How does a small protein grip a surface that is part helix and part strand? On this anti-sigma regulatory factor from Embleya hyalina, the site mixes nonpolar side chains, charged groups and backbone amides, and a binder must compensate every polar group it takes away from water.

Target sequence: MARRLLVGAMETAGVDREIAMEIGLALSEACANVVEHARGGPYSEYQIRAGITGDCCRVEIIDGGPGFPVERLRGLSAMAGPGAENGRGLMLIRAMTDHVQLSNHPRRGAVLRFEKTLRWRKDALVPVS

Starting minibinder, 63 residues: SERERERERERERRRNTQIEIRVKSDGTVAFLEVILGLLVIRQRWDLASGRLLSEEREEFPLQ

Computed backbone of the complex, before any changes:
Amino acid sequence: MARRLLVGAMETAGVDREIAMEIGLALSEACANVVEHARGGPYSEYQIRAGITGDCCRVEIIDGGPGFPVERLRGLSAMAGPGAENGRGLMLIRAMTDHVQLSNHPRRGAVLRFEKTLRWRKDALVPVS
Amino acid sequence: SERERERERERERRRNTQIEIRVKSDGTVAFLEVILGLLVIRQRWDLASGRLLSEEREEFPLQ
């Protein structure tokens, strides 16, 4: 559901639909990664923040909890190869985006950030001509 | 021309968009905030039904 809301907002801002859909797919994988691997618990609230500056979109998923286990951050930095616990989901995010990074923030908890260069619609969804 | 420059400024303001979505981890309710230039739209969504629960809009004056 959050995927649909983000895709809709990106399209309202004028982002090409294919790019918006790729961001939405990356968001779904990123949310699953944070919910599954961060220690925030099932009743925590999580936050998705997206910003567009120029032609770049940056998306952060923030769980508000104690963060990722340290060993998980280390594994993400050094791709361990096929079958690593962080492999498939992060591979999908990396395939859809330009950059992905996981980190811990003292007050925000686990943070997954990805970035993607945008393509814009030719003057939005206004009727032809 | 002044009209062309104004259209460019509008496009630049549109491209500087901020979006915040807060979601309960059980997936029941989402809060959406979209900032588009000087316009702020805030919505609450029931994620099970996909229905909009509330919406507020604010426009800030230019400085």
């Amino acid at each position: 559901m959050a995927r649909r809301l983000l895709v809709g907002a990106m399209e309202t801002a004028g982002v090409d639909r294919e790019i918006a859909m790729e961001i939405g797919l990356a968001l779904s994988e990123a949310c699953a990664n944070v919910v599954e691997h961060a220690r925030g618990g099932p009743y925590s609230e999580y936050q998705i923040r997206a910003g567009i500056t120029g032609d770049c979109c940056r998306v952060e998923i923030i769980d508000g909890g104690p963060g990722f286990p340290v060993e998980r951050l280390r594994g993400l930095s050094a791709m361990a190869g096929p079958g690593a616990e962080n492999g498939r989901g992060l591979m999908l995010i990396r395939a859809m985006t330009d950059h992905v990074q996981l980190s811990n923030h003292p007050r925000r908890g686990a943070v997954l950030r990805f970035e993607k260069t945008l393509r814009w619609r030719k003057d939005a969804l206004v009727p032809v001509s | 021309s002044e009209r062309e420059r104004e259209r460019e400024r509008e496009r630049e303001r549109r491209r500087n968009t901020q979006i915040e979505i807060r979601v309960k981890s059980d997936g029941t309710v989402a809060f959406l905030e979209v900032i588009l230039g000087l316009l702020v739209i805030r919505q609450r969504w029931d994620l099970a039904s996909g229905r909009l629960l509330s919406e507020e809009r604010e426009e800030f004056p230019l400085q």

All structures and binding effects here come from computation, not measurement. Each candidate makes replacements in the current lead, the best binder so far, which is initially the starting design. Its first strand pairs with the target strand running from Tyr46 to Ile52.

## Candidate 1

Problem: Up, down or flat: predicted binding after Asn16→Arg + Thr17→Asp?

Solution: Far down. Binder Asn16 only grazes the target, but Thr17, in the loop before the first strand, rests against target Ile52 and shares a backbone hydrogen bond with it. The candidate has no reliable bound structure. A carboxylate beside that nonpolar side chain may be costly, though Arg16 could contribute.

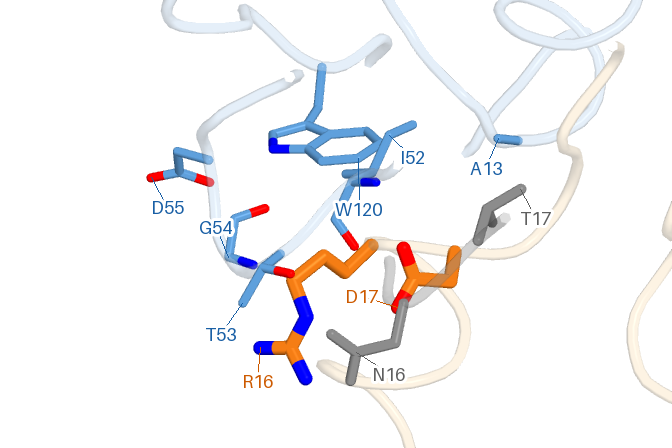
Asn16→Arg + Thr17→Asp overlaid on the lead's pose, with old side chains gray, new ones orange, and target residues including Ile52, Thr53 and Gly54 blue. In every panel, a dashed line is a polar contact in that particular model; some don't hold up in repeat predictions, and the text doesn't count them.

## Candidate 2

Problem: Would you tell me whether Arg14→Lys + Ile19→Tyr is predicted to bind more tightly or more loosely than the current lead?

Solution: Far more loosely. Binder Arg14 merely brushes target Ala13, whereas Ile19, on the first strand, nestles among target Leu6, Ala9, Met10 and Ala50. No convincing complex emerges afterward, plausibly because tyrosine is too bulky for that nonpolar space.

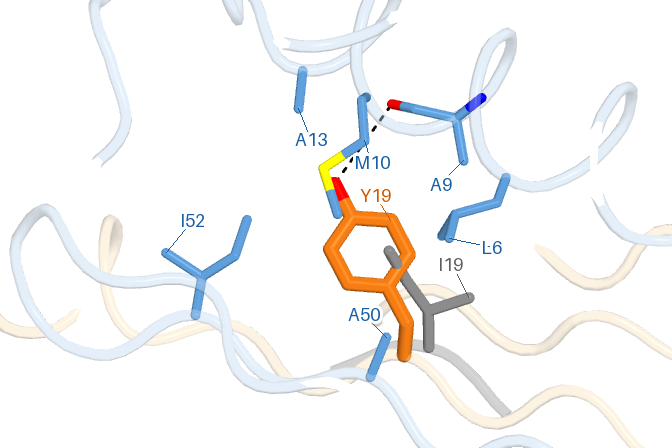
Ile19→Tyr among target Leu6, Ala9, Met10 and Ala50.

## Candidate 3

Problem: If you try Arg22→Glu + Val23→Ala, what outcome do you anticipate?

Solution: A large predicted decline. On the binder's first strand, Arg22 forms a salt bridge with target Glu45, and Val23 lies against target Tyr46, their backbones hydrogen-bonded. The new arrangement is uncertain, but glutamate would turn attraction into repulsion, while alanine offers less surface and favors strands less. Either could matter.

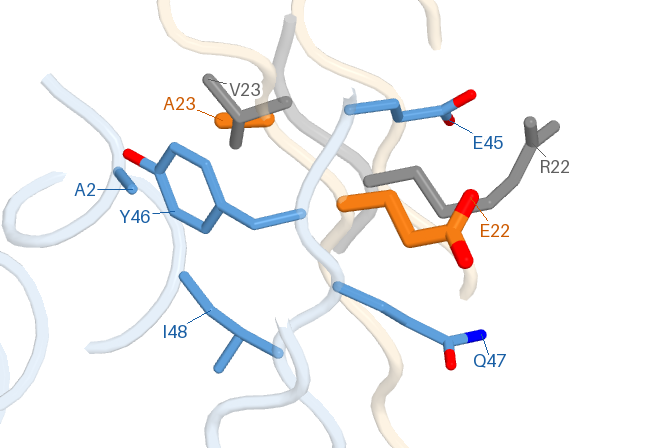
Arg22→Glu + Val23→Ala overlaid on the lead's pose, near target Glu45, Tyr46 and Gln47.

## Candidate 4

Problem: Is Arg11→Gln + Asn16→Ile likely to strengthen binding?

Solution: No, it is predicted to weaken it. In the binder's helix, Arg11 has no lasting target contact and Asn16 only skims target Ile52, Thr53 and Gly54. The candidate cannot be placed with confidence, and these sparse contacts do not explain why.

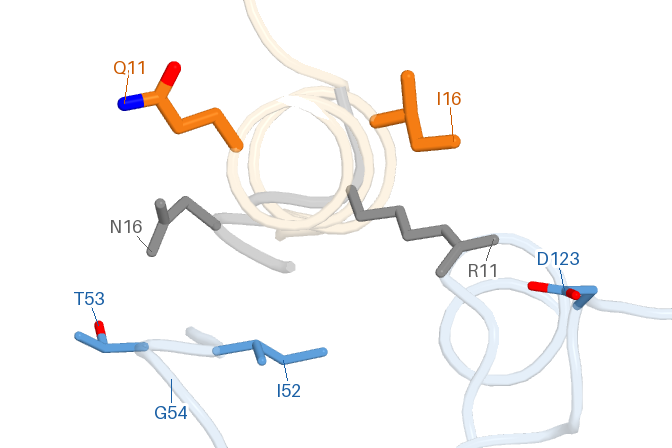
Arg11→Gln + Asn16→Ile overlaid on the lead's pose, with target Ile52, Thr53, Gly54 and Asp123.

## Candidate 5

Problem: Up, down or flat: modelled binding after Glu20→Ala + Leu47→Tyr?

Solution: About flat, so the current lead stays. Binder Glu20 hydrogen-bonds to target Gln47, while its alanine successor just grazes target Ile48. In a binder loop, Leu47 touches target Met1, while tyrosine instead hydrogen-bonds to target Glu45. Packing shifts elsewhere too: binder Ile21 leaves target Leu5 and Leu6 for Ala2, and binder Val29 picks up target Met1 and Leu5. Gains and losses may cancel.

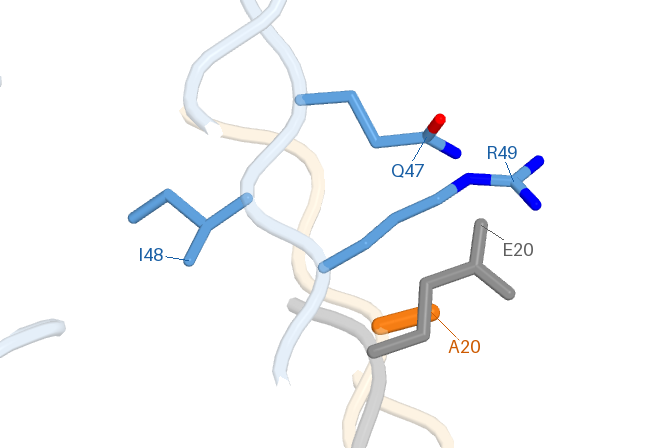
Glu20→Ala beside target Gln47, Ile48 and Arg49.

## Candidate 6

Problem: Could you say whether Arg22→Tyr + Ser25→Val should bind more tightly or more loosely than the current lead?

Solution: More loosely, by prediction. Binder Ser25, in the loop after the first strand, hydrogen-bonds to the backbone of target Pro42, Tyr43 and Ser44. Valine has no hydroxyl for that job, and tyrosine cannot keep the salt bridge to target Glu45. Without a trustworthy complex, both remain possible causes.

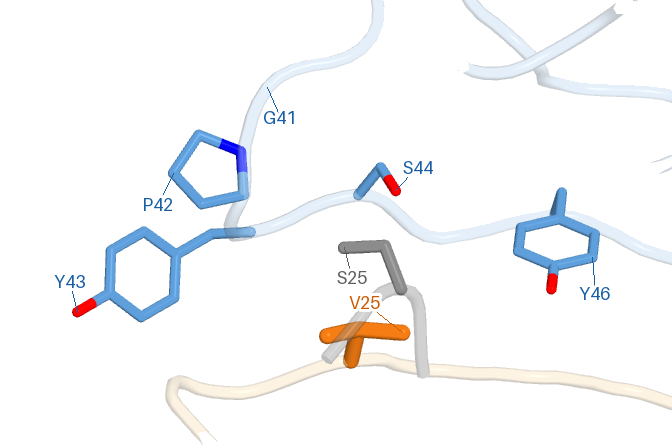
Ser25→Val near target Pro42, Tyr43 and Ser44.

## Candidate 7

Problem: What would you anticipate from Glu20→Phe + Ser25→Gly?

Solution: A decline in computed binding, with no settled placement. Phenylalanine cannot reproduce the hydrogen bond to target Gln47, and glycine drops the hydroxyl that engages the target's loop. Since candidate 5 tolerates losing binder Glu20, suspicion leans toward glycine, although a large ring may bring its own difficulties.

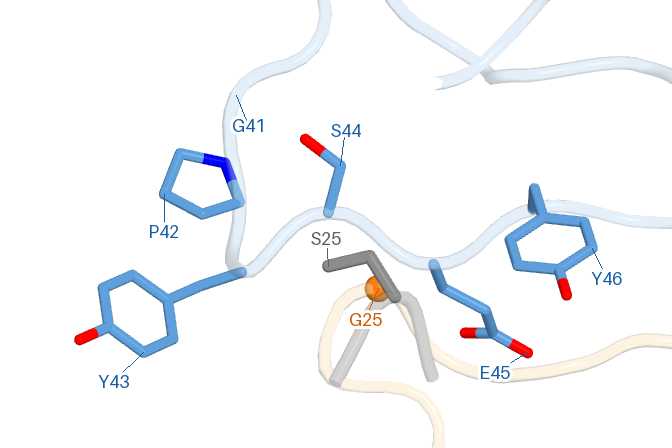
Ser25→Gly overlaid on the lead's pose, beside target Pro42, Tyr43 and Ser44.

## Candidate 8

Problem: Is Thr17→Trp + Ala30→Leu likely to strengthen binding?

Solution: No, weaker binding is expected. Binder Thr17 sits against target Ile52, and Ala30, on the binder's second strand, scarcely reaches target Leu5. Both replacements add nonpolar bulk, yet no dependable fit results. Crowding at either position is a reasonable guess.

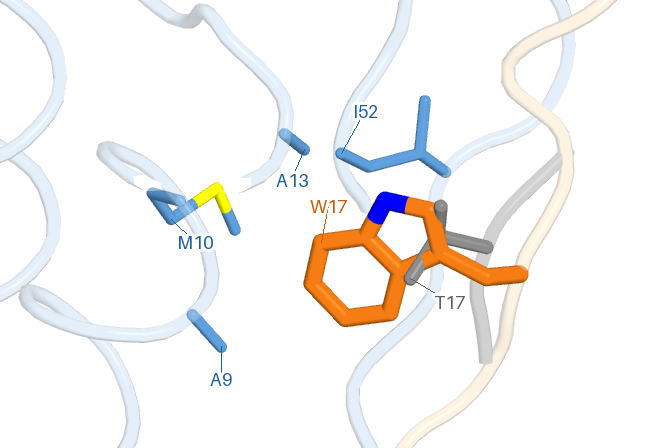
Thr17→Trp with target Ala9, Met10, Ala13 and Ile52.

## Candidate 9

Problem: Up, down or flat: predicted binding after Lys24→Asn + Ser25→Gln?

Solution: Down, with the bound geometry unresolved. Binder Lys24 makes only glancing contact with target Ser44, Glu45 and Tyr46, so Ser25 has more to lose. Glutamine can hydrogen-bond, but may be too long to meet the target backbone where serine does.

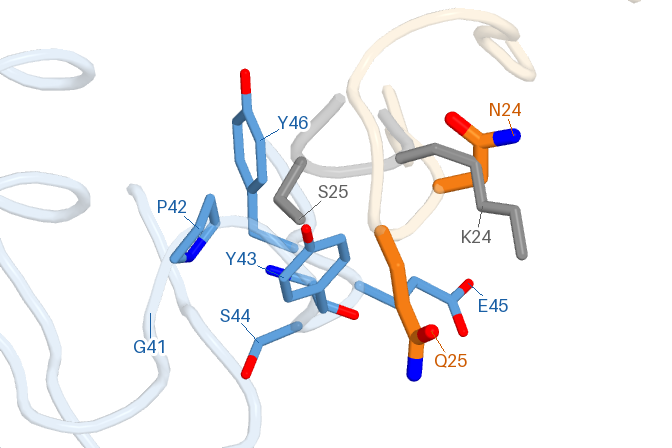
Lys24→Asn + Ser25→Gln along target residues Gly41 through Tyr46.

## Candidate 10

Problem: Would you kindly judge whether Arg11→Lys + Ile19→Phe binds more tightly or more loosely in the model?

Solution: The prediction is looser binding, without a clear docking arrangement. The lysine preserves charge at a position lacking steady target contact, which points toward the phenylalanine. As with tyrosine, an aromatic ring probably fits poorly where binder Ile19 meets target Leu6, Ala9 and Ala50, even without a hydroxyl.

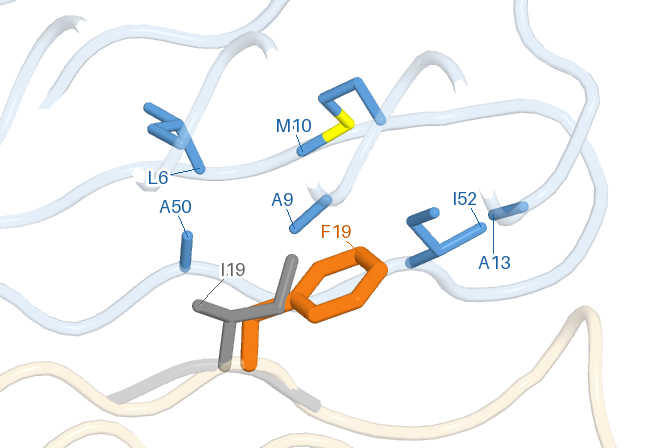
Ile19→Phe among target Leu6, Ala9, Met10 and Ala50.

## Candidate 11

Problem: If you try Asn16→Gln + Ala30→Gly, what do you expect?

Solution: A predicted decline. Binder Asn16 and Ala30 touch the target only lightly, and the candidate's own contacts are uncertain, so the interface offers little explanation. Glycine's flexibility might destabilize the binder's second strand.

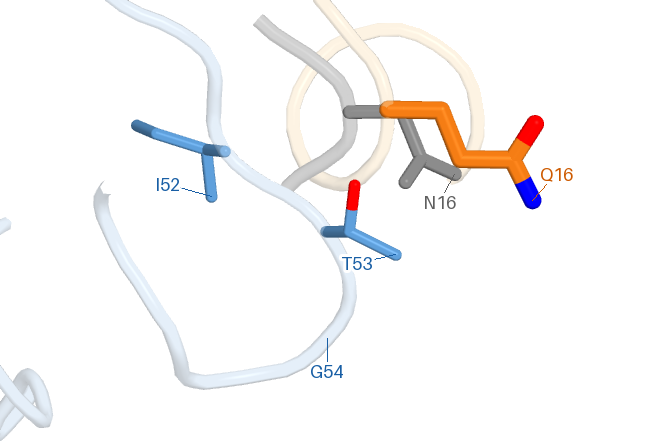
Asn16→Gln beside target Ile52, Thr53 and Gly54.

## Candidate 12

Problem: Is Phe31→Leu + Glu33→Ile likely to strengthen binding?

Solution: Yes, stronger binding is predicted, and this becomes the current lead. Neither original residue on the binder's second strand holds a steady target contact. Now Leu31 meets target Leu5 and Ile33 meets target Ala9, suggesting that aliphatic side chains suit this nonpolar helix face, though their shares cannot be separated. Elsewhere, binder Arg15 gains a backbone hydrogen bond with target Gly54, and binder Ser25 shifts hydrogen bonding from target Ser44 to Glu45. The gain comes despite binder Ile19 leaving target Met10 and binder Arg22 nearing the like-charged target Arg49.

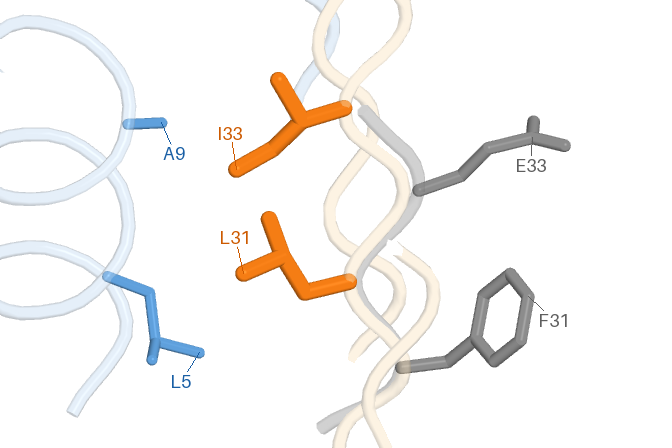
Phe31→Leu + Glu33→Ile with target Leu5 and Ala9.

## Candidate 13

Problem: Up, down or flat: computed binding after Ile21→Glu + Leu39→Phe?

Solution: Sharply down, with no credible complex. Binder Ile21, on the first strand, fits against target Leu5, Leu6 and Ile48, while binder Leu39 hardly reaches target Thr12. Burying a carboxylate among hydrocarbons sacrifices hydration without supplying a partner, making glutamate the likelier cause.

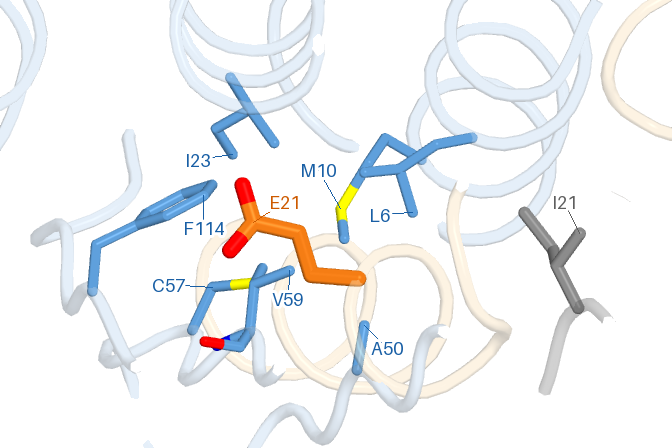
Ile21→Glu overlaid on the lead's pose, with target residues including Leu6, Met10 and Ala50.

## Candidate 14

Problem: Would you tell me whether Leu36→Pro + Arg44→Ile should bind more tightly or more loosely than the current lead?

Solution: Far more tightly, by prediction, and both replacements are carried forward. Neither position has a steady target contact before or after, and binder Ile35 even loses its packing against target Thr12 and Ala13, so contacts do not explain the gain. Perhaps proline stiffens its loop, or isoleucine steadies the binder's third strand, helping to hold a shape suited to binding.

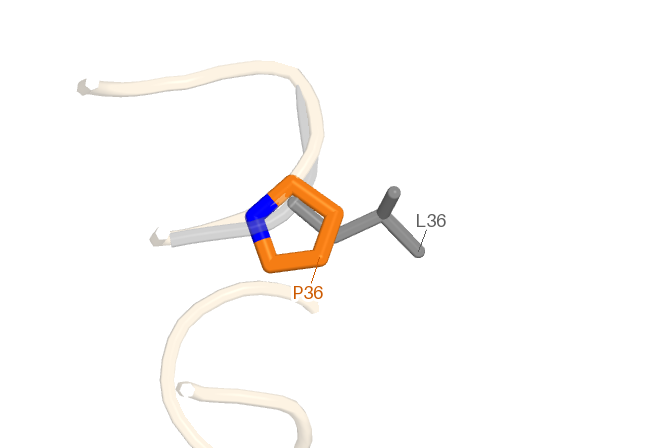
Leu36→Pro, with no target residue near enough to be drawn.

## Candidate 15

Problem: What outcome would you anticipate from Ile19→Glu + Glu20→Gln?

Solution: A steep predicted decline, leaving no well-defined complex. Glutamine could in principle retain the hydrogen bond to target Gln47. Replacing binder Ile19, however, would push charge toward target Leu6, Ala9 and Ala50. Taken with the aromatic replacements, this suggests the position needs both modest size and nonpolar character.

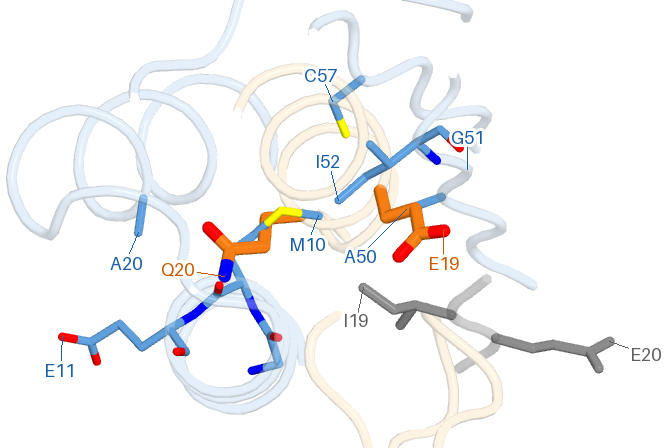
Ile19→Glu + Glu20→Gln overlaid on the lead's pose, near target Ala9, Met10, Ala50 and Ile52.

## Candidate 16

Problem: Is Arg14→Glu + Trp45→Tyr likely to strengthen binding?

Solution: No, it is predicted to weaken it greatly. In the current lead, binder Arg14 does more than it did initially: it hydrogen-bonds to the backbone of target Thr12 and Ala13 and lies against target Ala13 and Trp120. Glutamate keeps none of this, plausibly because it is shorter and cannot donate hydrogen bonds to carbonyls. On the binder's third strand, Tyr45 retains tryptophan's contacts with target Met1 and Leu5, so losing arginine probably matters more.

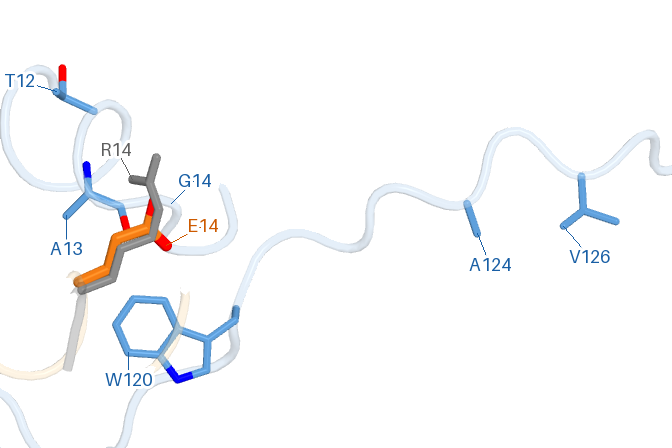
Arg14→Glu near target Thr12, Ala13 and Trp120.

## Candidate 17

Problem: Up, down or flat: predicted binding after Leu39→Tyr + Arg57→Lys?

Solution: Far down. On the binder's third strand, Tyr39 presses against target Thr12, which leucine only brushes, while binder position 57 has no stable target contact either way. Binder Val29 gains target Leu5, but binder Arg14 loses its packing with target Ala13 and Trp120. The added contacts may come at the expense of more valuable ones.

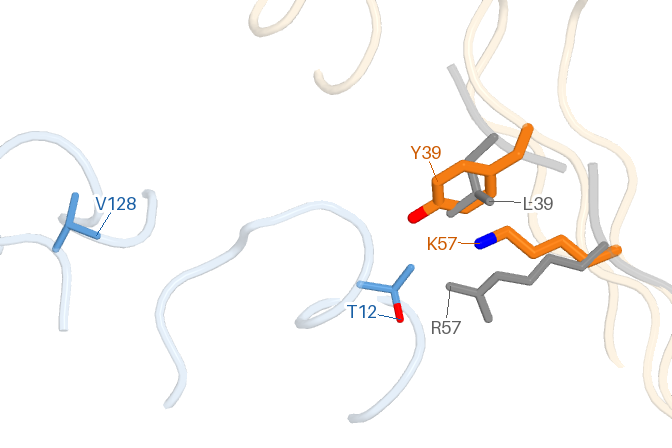
Leu39→Tyr + Arg57→Lys with target Thr12 and Val128.

## What the target wants

The best design is candidate 14, carrying Phe31→Leu + Glu33→Ile + Leu36→Pro + Arg44→Ile. Its interface is confidently modelled, and its predicted binding is far better than the starting design's.

Final sequence: SERERERERERERRRNTQIEIRVKSDGTVALLIVIPGLLVIRQIWDLASGRLLSEEREEFPLQ

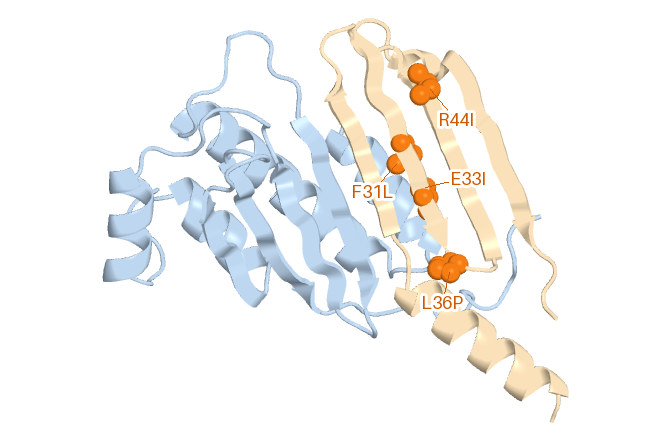
The whole final complex, with the target pale blue, the binder pale orange and side chains that differ from the start as orange spheres.

The predictions favor a binder that pairs its backbone with target Ile52, Ala50, Ile48 and Tyr46 through compact, branched residues: Thr17, Ile19, Ile21 and Val23. The two isoleucines also reach the target helix, where aliphatic residues at binder positions 31 and 33 are favored as a pair, with Ile33 against target Ala9 persisting in the final complex. Binder Trp45 adds aromatic cover for target Met1 and Leu5.

Around this core, the predictions favor a small hydroxyl at binder Ser25 and a long hydrogen-bond donor at binder Arg14, beside target Ala13 and Trp120. Binder Pro36 and Ile44 together help greatly without steady target contact, perhaps by supporting the fold.

The models disfavor candidates with carboxylates at binder positions 14, 17, 19, 21 or 22, aromatic rings at 17, 19 or 39, or Ser25 replaced. Because every replacement comes paired with another, these preferences for individual positions remain inferences.